# Shaping a minibinder against a HicA toxin

Our target is a type II toxin-antitoxin system HicA family toxin from Pseudomonas.

Target sequence: MQKTNLSFLRGAAAELKHLVQDAISQGWAASRTSGGHIKLSKARRRSVFVSCTGSDQRGLKNARADIRRADACPAVA

Starting minibinder: MSKFTEEEIFIITELQSYAENSDKLDEADLREALENAAQINKAFEKYAKEAKKLKSKEEVKKLIKRVLRRYSGIIGFEFEEDD

Predicted complex (target, then binder):
Amino acid sequence: MQKTNLSFLRGAAAELKHLVQDAISQGWAASRTSGGHIKLSKARRRSVFVSCTGSDQRGLKNARADIRRADACPAVA
Amino acid sequence: MSKFTEEEIFIITELQSYAENSDKLDEADLREALENAAQINKAFEKYAKEAKKLKSKEEVKKLIKRVLRRYSGIIGFEFEEDD
Repeated sequence: MQKTNLSFLRGAAAELKHLVQDAISQGWAASRTSGGHIKLSKARRRSVFVSCTGSDQRGLKNARADIRRADACPAVA
Repeated sequence: MSKFTEEEIFIITELQSYAENSDKLDEADLREALENAAQINKAFEKYAKEAKKLKSKEEVKKLIKRVLRRYSGIIGFEFEEDD
């Protein structure tokens, strides 16, 4: 289990932090991309990328939908 | 007609995700995607080696798109053309 270190999200919207924490609770691993955004990964699932710099509520809603879709439909299995 | 292994399908799906999200990624991230593919399936080692020689995000992204086109049967023909 990857350690949950969300210090790179300090100052981000609470909704973004909650979204990432919820994904972690559902088995996703969260990491920082080289560009400073968020990669969510899970075995046998398509990776989901989330912007750290947008506070757009539509962007967060889209990210949650992407996570649910990826979690519900394994990429290849 | 072509059959793809579970490893190939996973690899191509991941590469597609990286390409679609390149605005959130750097060349190191895109290179990593190909390196991960090579660790899973040796058929992708040549692309990872090629990616090490490339120095820009756009070059690595073009390499990834070439791989996606080669394996287009997995992802359908939904790969967007160059404009």

Every structure and binding effect we discuss comes from computation, with no measurement behind it.

## Helix 1 and the loop beside target F49

We begin with I9L/L25M. Binder I9, in helix 1, grazes target A75 and V76, while L25, in the following loop, rests against target T33 and F49. This variant is predicted to bind more weakly than the starting design, which remains our baseline. It has no reliable pose, so contacts cannot tell us why, though both substitutions stay hydrophobic and shape may be what matters.

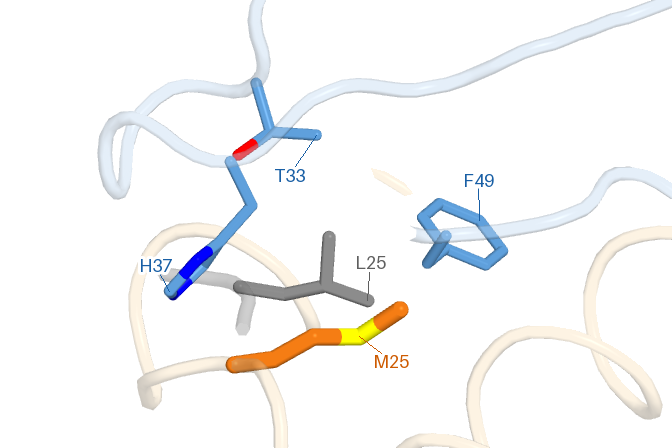
L25M beside target T33, H37 and F49, with the old side chain in gray, the new one in orange and target residues in blue. These views use one predicted model apiece and draw its polar contacts as dashes; some don't hold up in repeat predictions, and the text doesn't count them.

Now take S17E/Y18E, both in helix 1. S17 lies against target R46 and hydrogen-bonds to the backbone of S47; Y18 hydrogen-bonds to target K39 and leans on F49. The pair is predicted to bind much more weakly, and its placement is uncertain. Acids look attractive near arginine and lysine, but these may crowd position 17 or sacrifice useful aromatic packing.

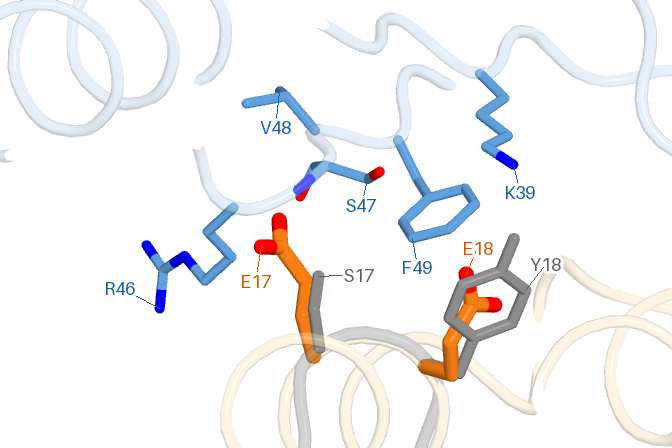
S17E/Y18E laid onto the baseline pose, with target K39, R46, S47 and F49.

## Helix 2 and the surface around target S34

In A28K/I75H, we change a helix 2 alanine that just reaches target S34, and a loop isoleucine with no lasting target contact. The variant is predicted to bind more tightly and becomes the baseline. K28 lies along target S34 and G35, while H75 still finds no steady partner. Binder E32 gains packing against target S34, and binder K24 a salt bridge to target D66. The lysine's reach plausibly helps, but we cannot separate the two substitutions.

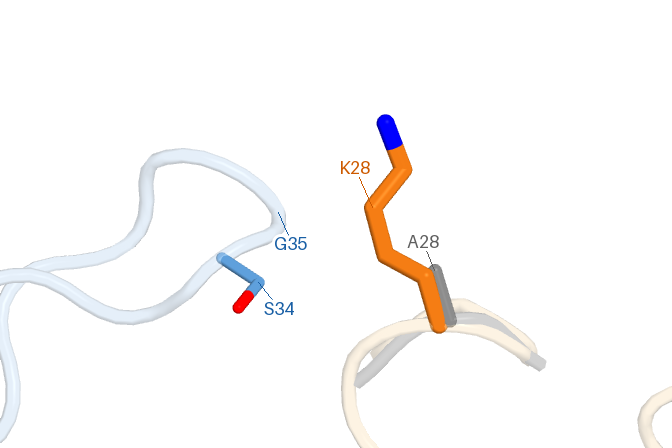
A28K near target S34 and G35, with the old binder laid onto the new pose.

E6I/E32Q removes two negative charges. E6, in helix 1, forms a salt bridge with target R44, and E32, in helix 2, hydrogen-bonds to both the side chain and backbone of target S34. Here the prediction is weaker binding. The pose shifts: I6 meets target V76, Q32 lets go, and binder E14 loses its salt bridge to target K39, although binder K24 gains some packing. Either glutamate may help hold the binder in register.

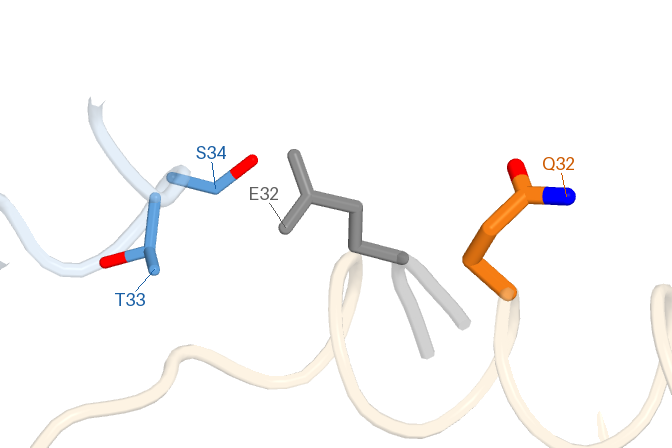
E32Q beside target T33 and S34.

What about D29Q/F77D? D29, in helix 2, hydrogen-bonds to target T33 and the backbone of G35, whereas the binder's loop residue F77 has no consistent contact. This variant is predicted to bind far more weakly, with no dependable pose. Glutamine may be too long for the aspartate's hydrogen bonds, or a charge at 77 may unsettle the binder's own packing.

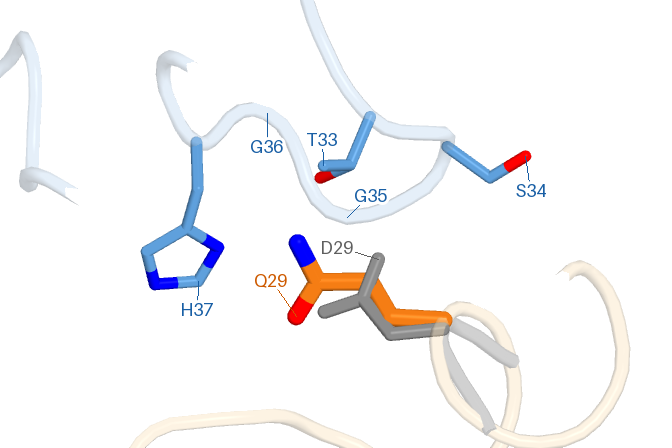
D29Q laid onto the baseline pose, with target residues T33 through H37.

## The target strands and their flanking loops

Next comes Y18F/L25E. Y18 touches target K39 and F49, and in our present baseline L25 sits against target H37 and F49. Predicted binding is much weaker, and we have no trustworthy complex to inspect. Phenylalanine lacks the hydroxyl that bonds to K39, and glutamate puts a charge against an aromatic surface. Either could account for the loss.

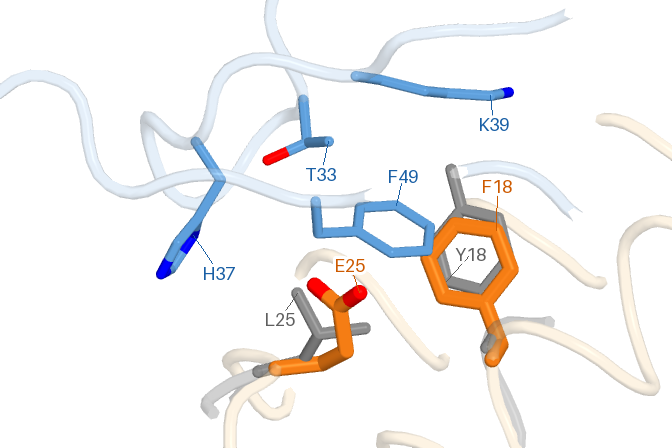
Y18F/L25E laid onto the baseline pose, with target T33, H37, K39 and F49.

With L25D/F77Q, we again replace the leucine on target H37 and F49, along with the loop phenylalanine that lacks a steady partner. This too is predicted to bind much more weakly. No clear pose emerges, but a short, charged aspartate seems a poor substitute for leucine against two rings. F77Q may contribute as well.

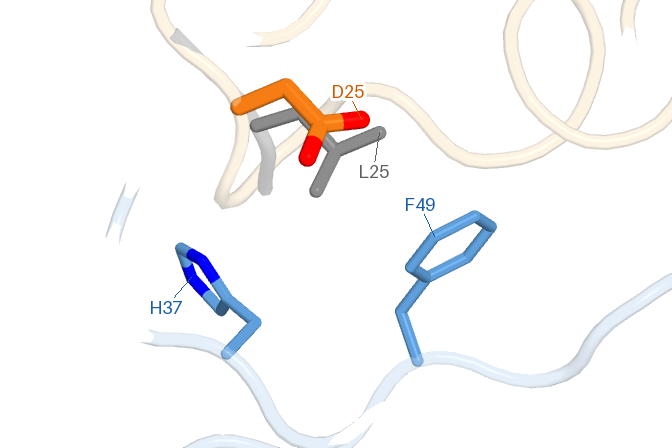
L25D laid onto the baseline pose, with target H37 and F49.

I9Y/E32S touches both helices. Binder I9 now contacts target A77, and E32 holds target S34 through hydrogen bonds and packing. The result is a large drop in predicted binding, and the binder cannot be placed with confidence. Tyrosine may be too bulky for its site, or serine too short to reach S34.

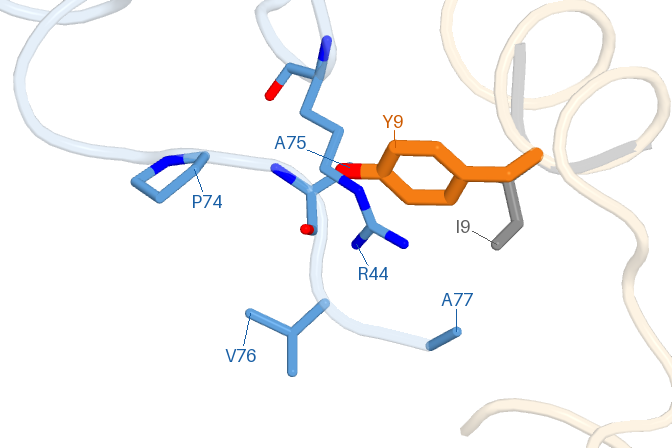
I9Y laid onto the baseline pose, with target R44 and P74 through A77.

Consider E14H/S17D, in the middle of helix 1. E14 makes a salt bridge with target K39 and a hydrogen bond to S47, while S17 nestles against target R46 and S47. The variant is predicted to bind far more weakly. Without a reliable pose we can only infer a cause: a mostly neutral histidine would give up the salt bridge, and aspartate would press a charge toward the target backbone.

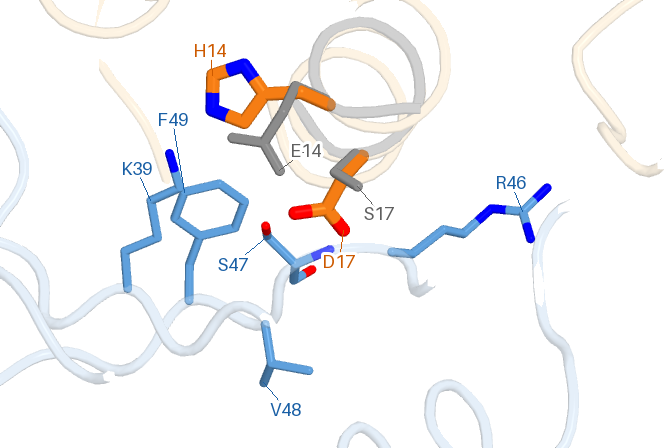
E14H/S17D laid onto the baseline pose, with target K39, R46, S47 and F49.

L25Y/E32Q puts an aromatic ring where leucine meets target H37 and F49, and an amide where glutamate bonds to target S34. It is expected to bind much more weakly, and its pose is unresolved. E32Q appeared earlier in a milder loss with a different partner, which hints that tyrosine fits poorly at 25 without proving it.

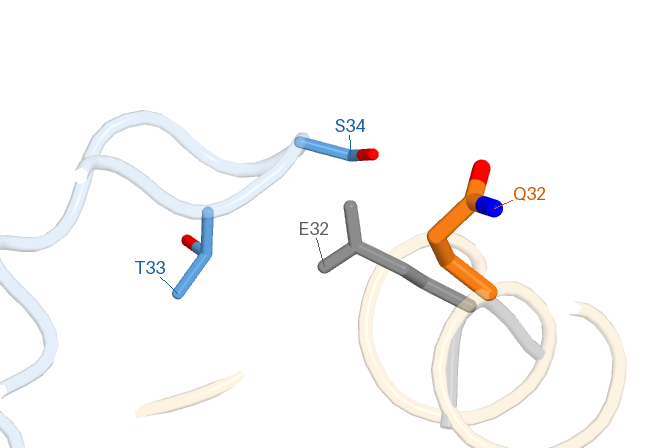
E32Q laid onto the baseline pose, with target T33 and S34.

## Helix 1 along target K39 to S47

In S17G/H75V, we remove the serine side chain that contacts target R46 and S47, and replace a loop histidine with no regular partner. The variant is predicted to bind more weakly. G17 only skims target S47 and F49, and V75 brushes target V76. Binder I9 and T13 gain packing on target R44 and R45, respectively, but binder K24 loses its salt bridge to target D66. These mixed changes do not single out either substitution.

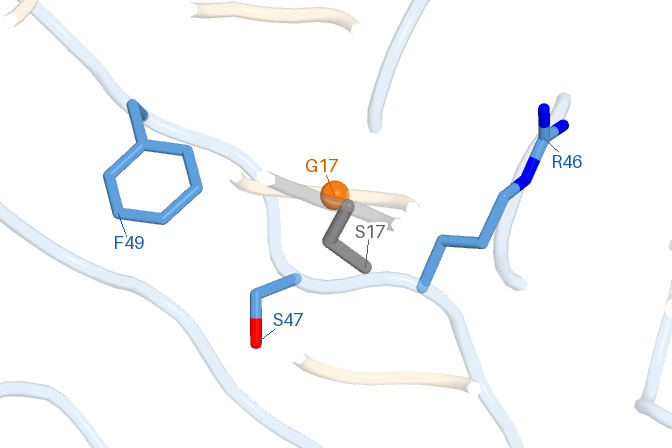
S17G beside target R46, S47 and F49.

E14D/I40M shortens the acid that engages target K39 and S47, and changes a helix 2 residue with no sustained target contact. This pair is predicted to bind more tightly, so both substitutions join A28K/I75H in the baseline. D14 keeps the salt bridge and hydrogen bond, M40 stays out of steady contact, and the bridge from binder K24 to target D66 disappears. The contacts do not explain the gain, though they suggest that the D66 bridge is dispensable.

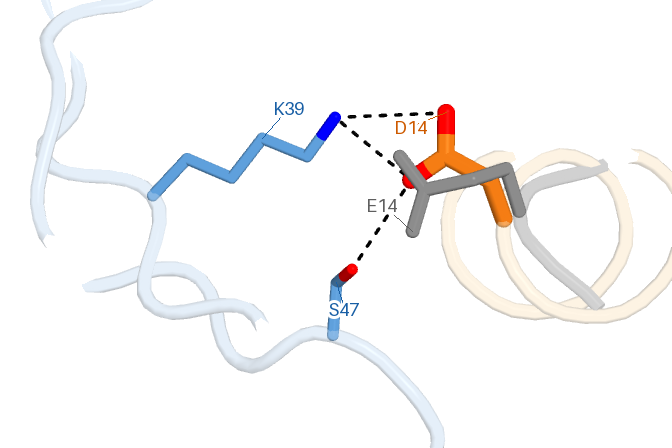
E14D beside target K39 and S47.

Now for F4Y/T13S. F4, in the binder's opening loop, lightly touches target A77, and T13, in helix 1, rests on target R45 and R46. Binding is predicted to weaken. In a shifted pose, Y4 has no stable contact and S13 hardly reaches R46. Binder D14 gains a hydrogen bond to the backbone of target S47 but loses its salt bridge to K39, which may be part of the cost.

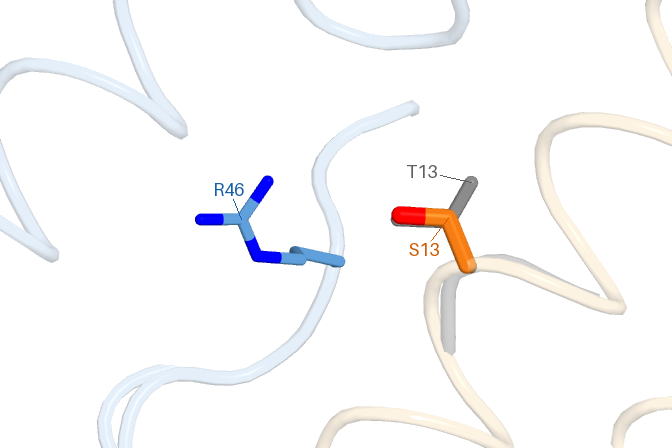
T13S near target R46, with the old binder laid onto the new pose.

T13S/S17G trims two side chains one helical turn apart: T13, on target R45 and R46, and S17, on target R46 and S47. This variant is predicted to bind much more tightly, and we carry it forward as the baseline. S13 now lies against target R44 and R45, G17 makes only glancing contacts, and binder F10 gains packing on target K42 and A43.

Perhaps shrinking both residues lets the helix settle more snugly along the target loop. Notice that each substitution has already appeared in a variant with weaker predicted binding. They may need each other, or their earlier partners may have masked a benefit.

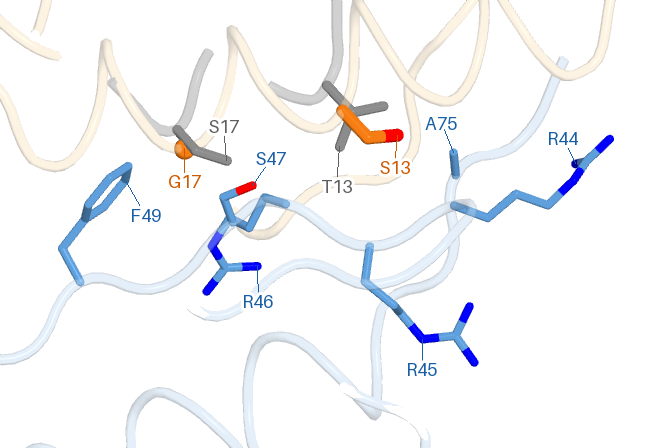
T13S/S17G with target R44 through S47, F49 and A75.

## The acidic residues facing the target loops

E20Q/D26Y neutralizes two acids. E20, in helix 1, packs against target R46 and forms a salt bridge with it, while the binder's loop residue D26 just brushes target G35. The variant is predicted to bind about as tightly, and the baseline stays as it is. Q20 keeps the packing and hydrogen-bonds to R46, and Y26 rests on G35. The charge at 20 may be optional, or the tyrosine may offset its loss.

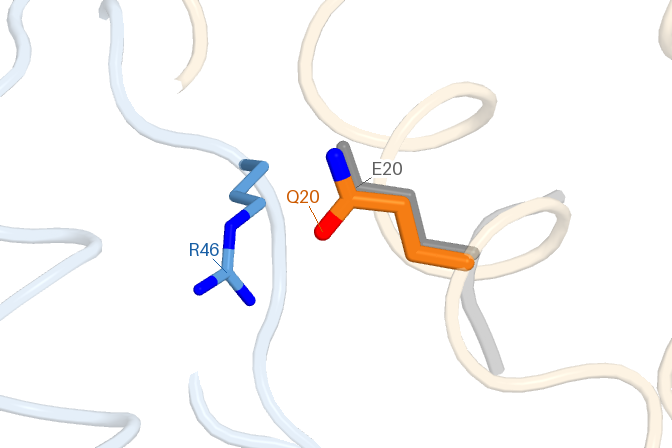
E20Q beside target R46.

E32D/E78D shortens two acids. E32 bonds to the side chain and backbone of target S34, and E78, in the binder's tail, grazes target R46, R69 and C73. We get weaker predicted binding. D32 keeps only the side-chain hydrogen bond, D78 remains peripheral, and binder S13 loses its packing on target R44. Reach probably matters at 32, although this pair does not isolate it.

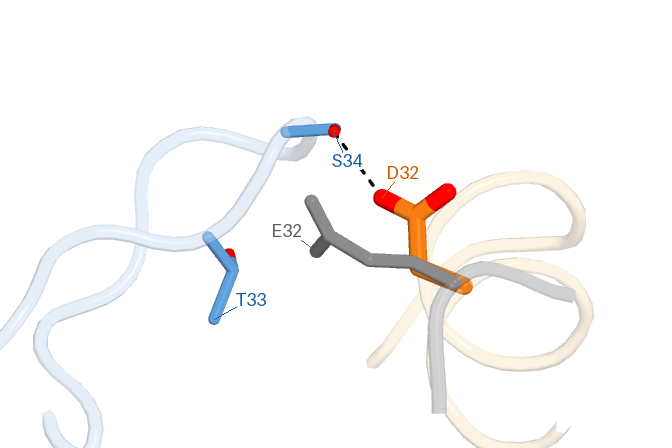
E32D beside target T33 and S34.

## Helix 1 between target R44 and F49

With E6D/Y18Q, we shorten the acid paired with target R44 and replace the tyrosine that lies against target K39 and F49. The variant is predicted to bind much more weakly, without a convincing pose. Glutamine can hydrogen-bond but offers no broad ring for packing, and aspartate may fall short of R44.

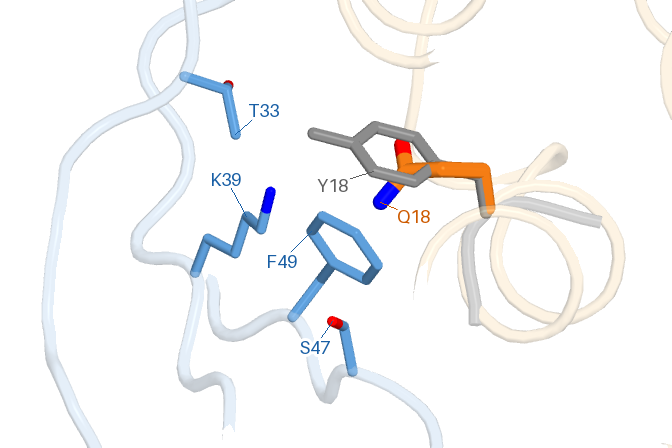
Y18Q laid onto the baseline pose, with target T33, K39, S47 and F49.

E6P/G17E replaces that same partner of target R44, along with the glycine that skims target R46, S47 and F49. Predicted binding is far weaker, and the placement is again uncertain. Proline cannot form the salt bridge and may disturb the helix, while glutamate at 17 probably lacks room, consistent with the other acidic substitutions there.

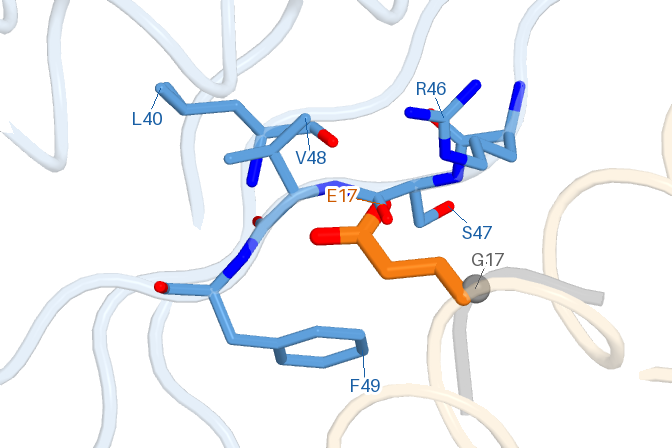
G17E laid onto the baseline pose, with target L40 and R46 through F49.

## The whole interface

Our best design is therefore the baseline reached with T13S/S17G. It carries T13S/E14D/S17G/A28K/I40M/I75H and is predicted to bind much more tightly than the start, with a confidently modelled interface.

Its sequence: MSKFTEEEIFIISDLQGYAENSDKLDEKDLREALENAAQMNKAFEKYAKEAKKLKSKEEVKKLIKRVLRRYSGIHGFEFEEDD

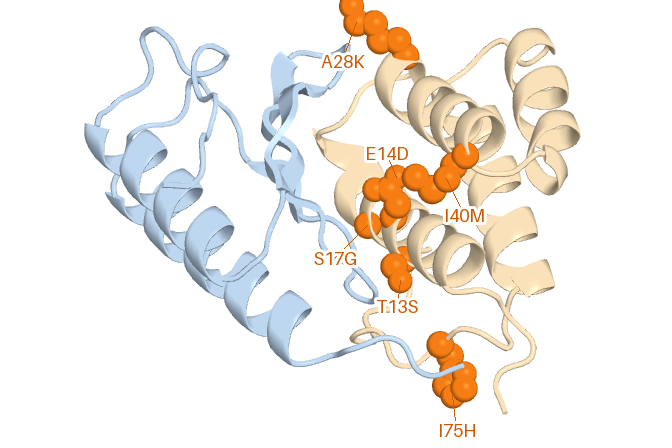
The final complex, with the target in pale blue, the binder in pale orange and side chains that differ from the start as orange spheres.

So what does this target want? The predictions favor a helix with small residues at binder positions 13 and 17, best as serine and glycine together, against target R44 to S47. Around them, acids meet the target's positive charges: binder E6 with R44, D14 with K39, and E20 with R46, where glutamine also appears tolerable. Binder I9 and F10 add packing along the target's loops, and H75 and F77 lie against target V76 and A75, respectively.

At target F49, the predictions favor tyrosine at binder position 18, offering both a ring and a hydroxyl for target K39, and leucine at 25, supported by binder N21 and K24. At target T33 to G35, they favor lysine at binder position 28, a short acid at 29 and a longer one at 32.

They disfavor acids at 17, replacements for Y18, charged or larger residues at 25, and changes to E6, D29 or E32. Because the substitutions come in pairs, each of these preferences is an inference. Even against so basic a surface, the predictions favor a negative charge only where its side chain has the room and the reach to meet a partner.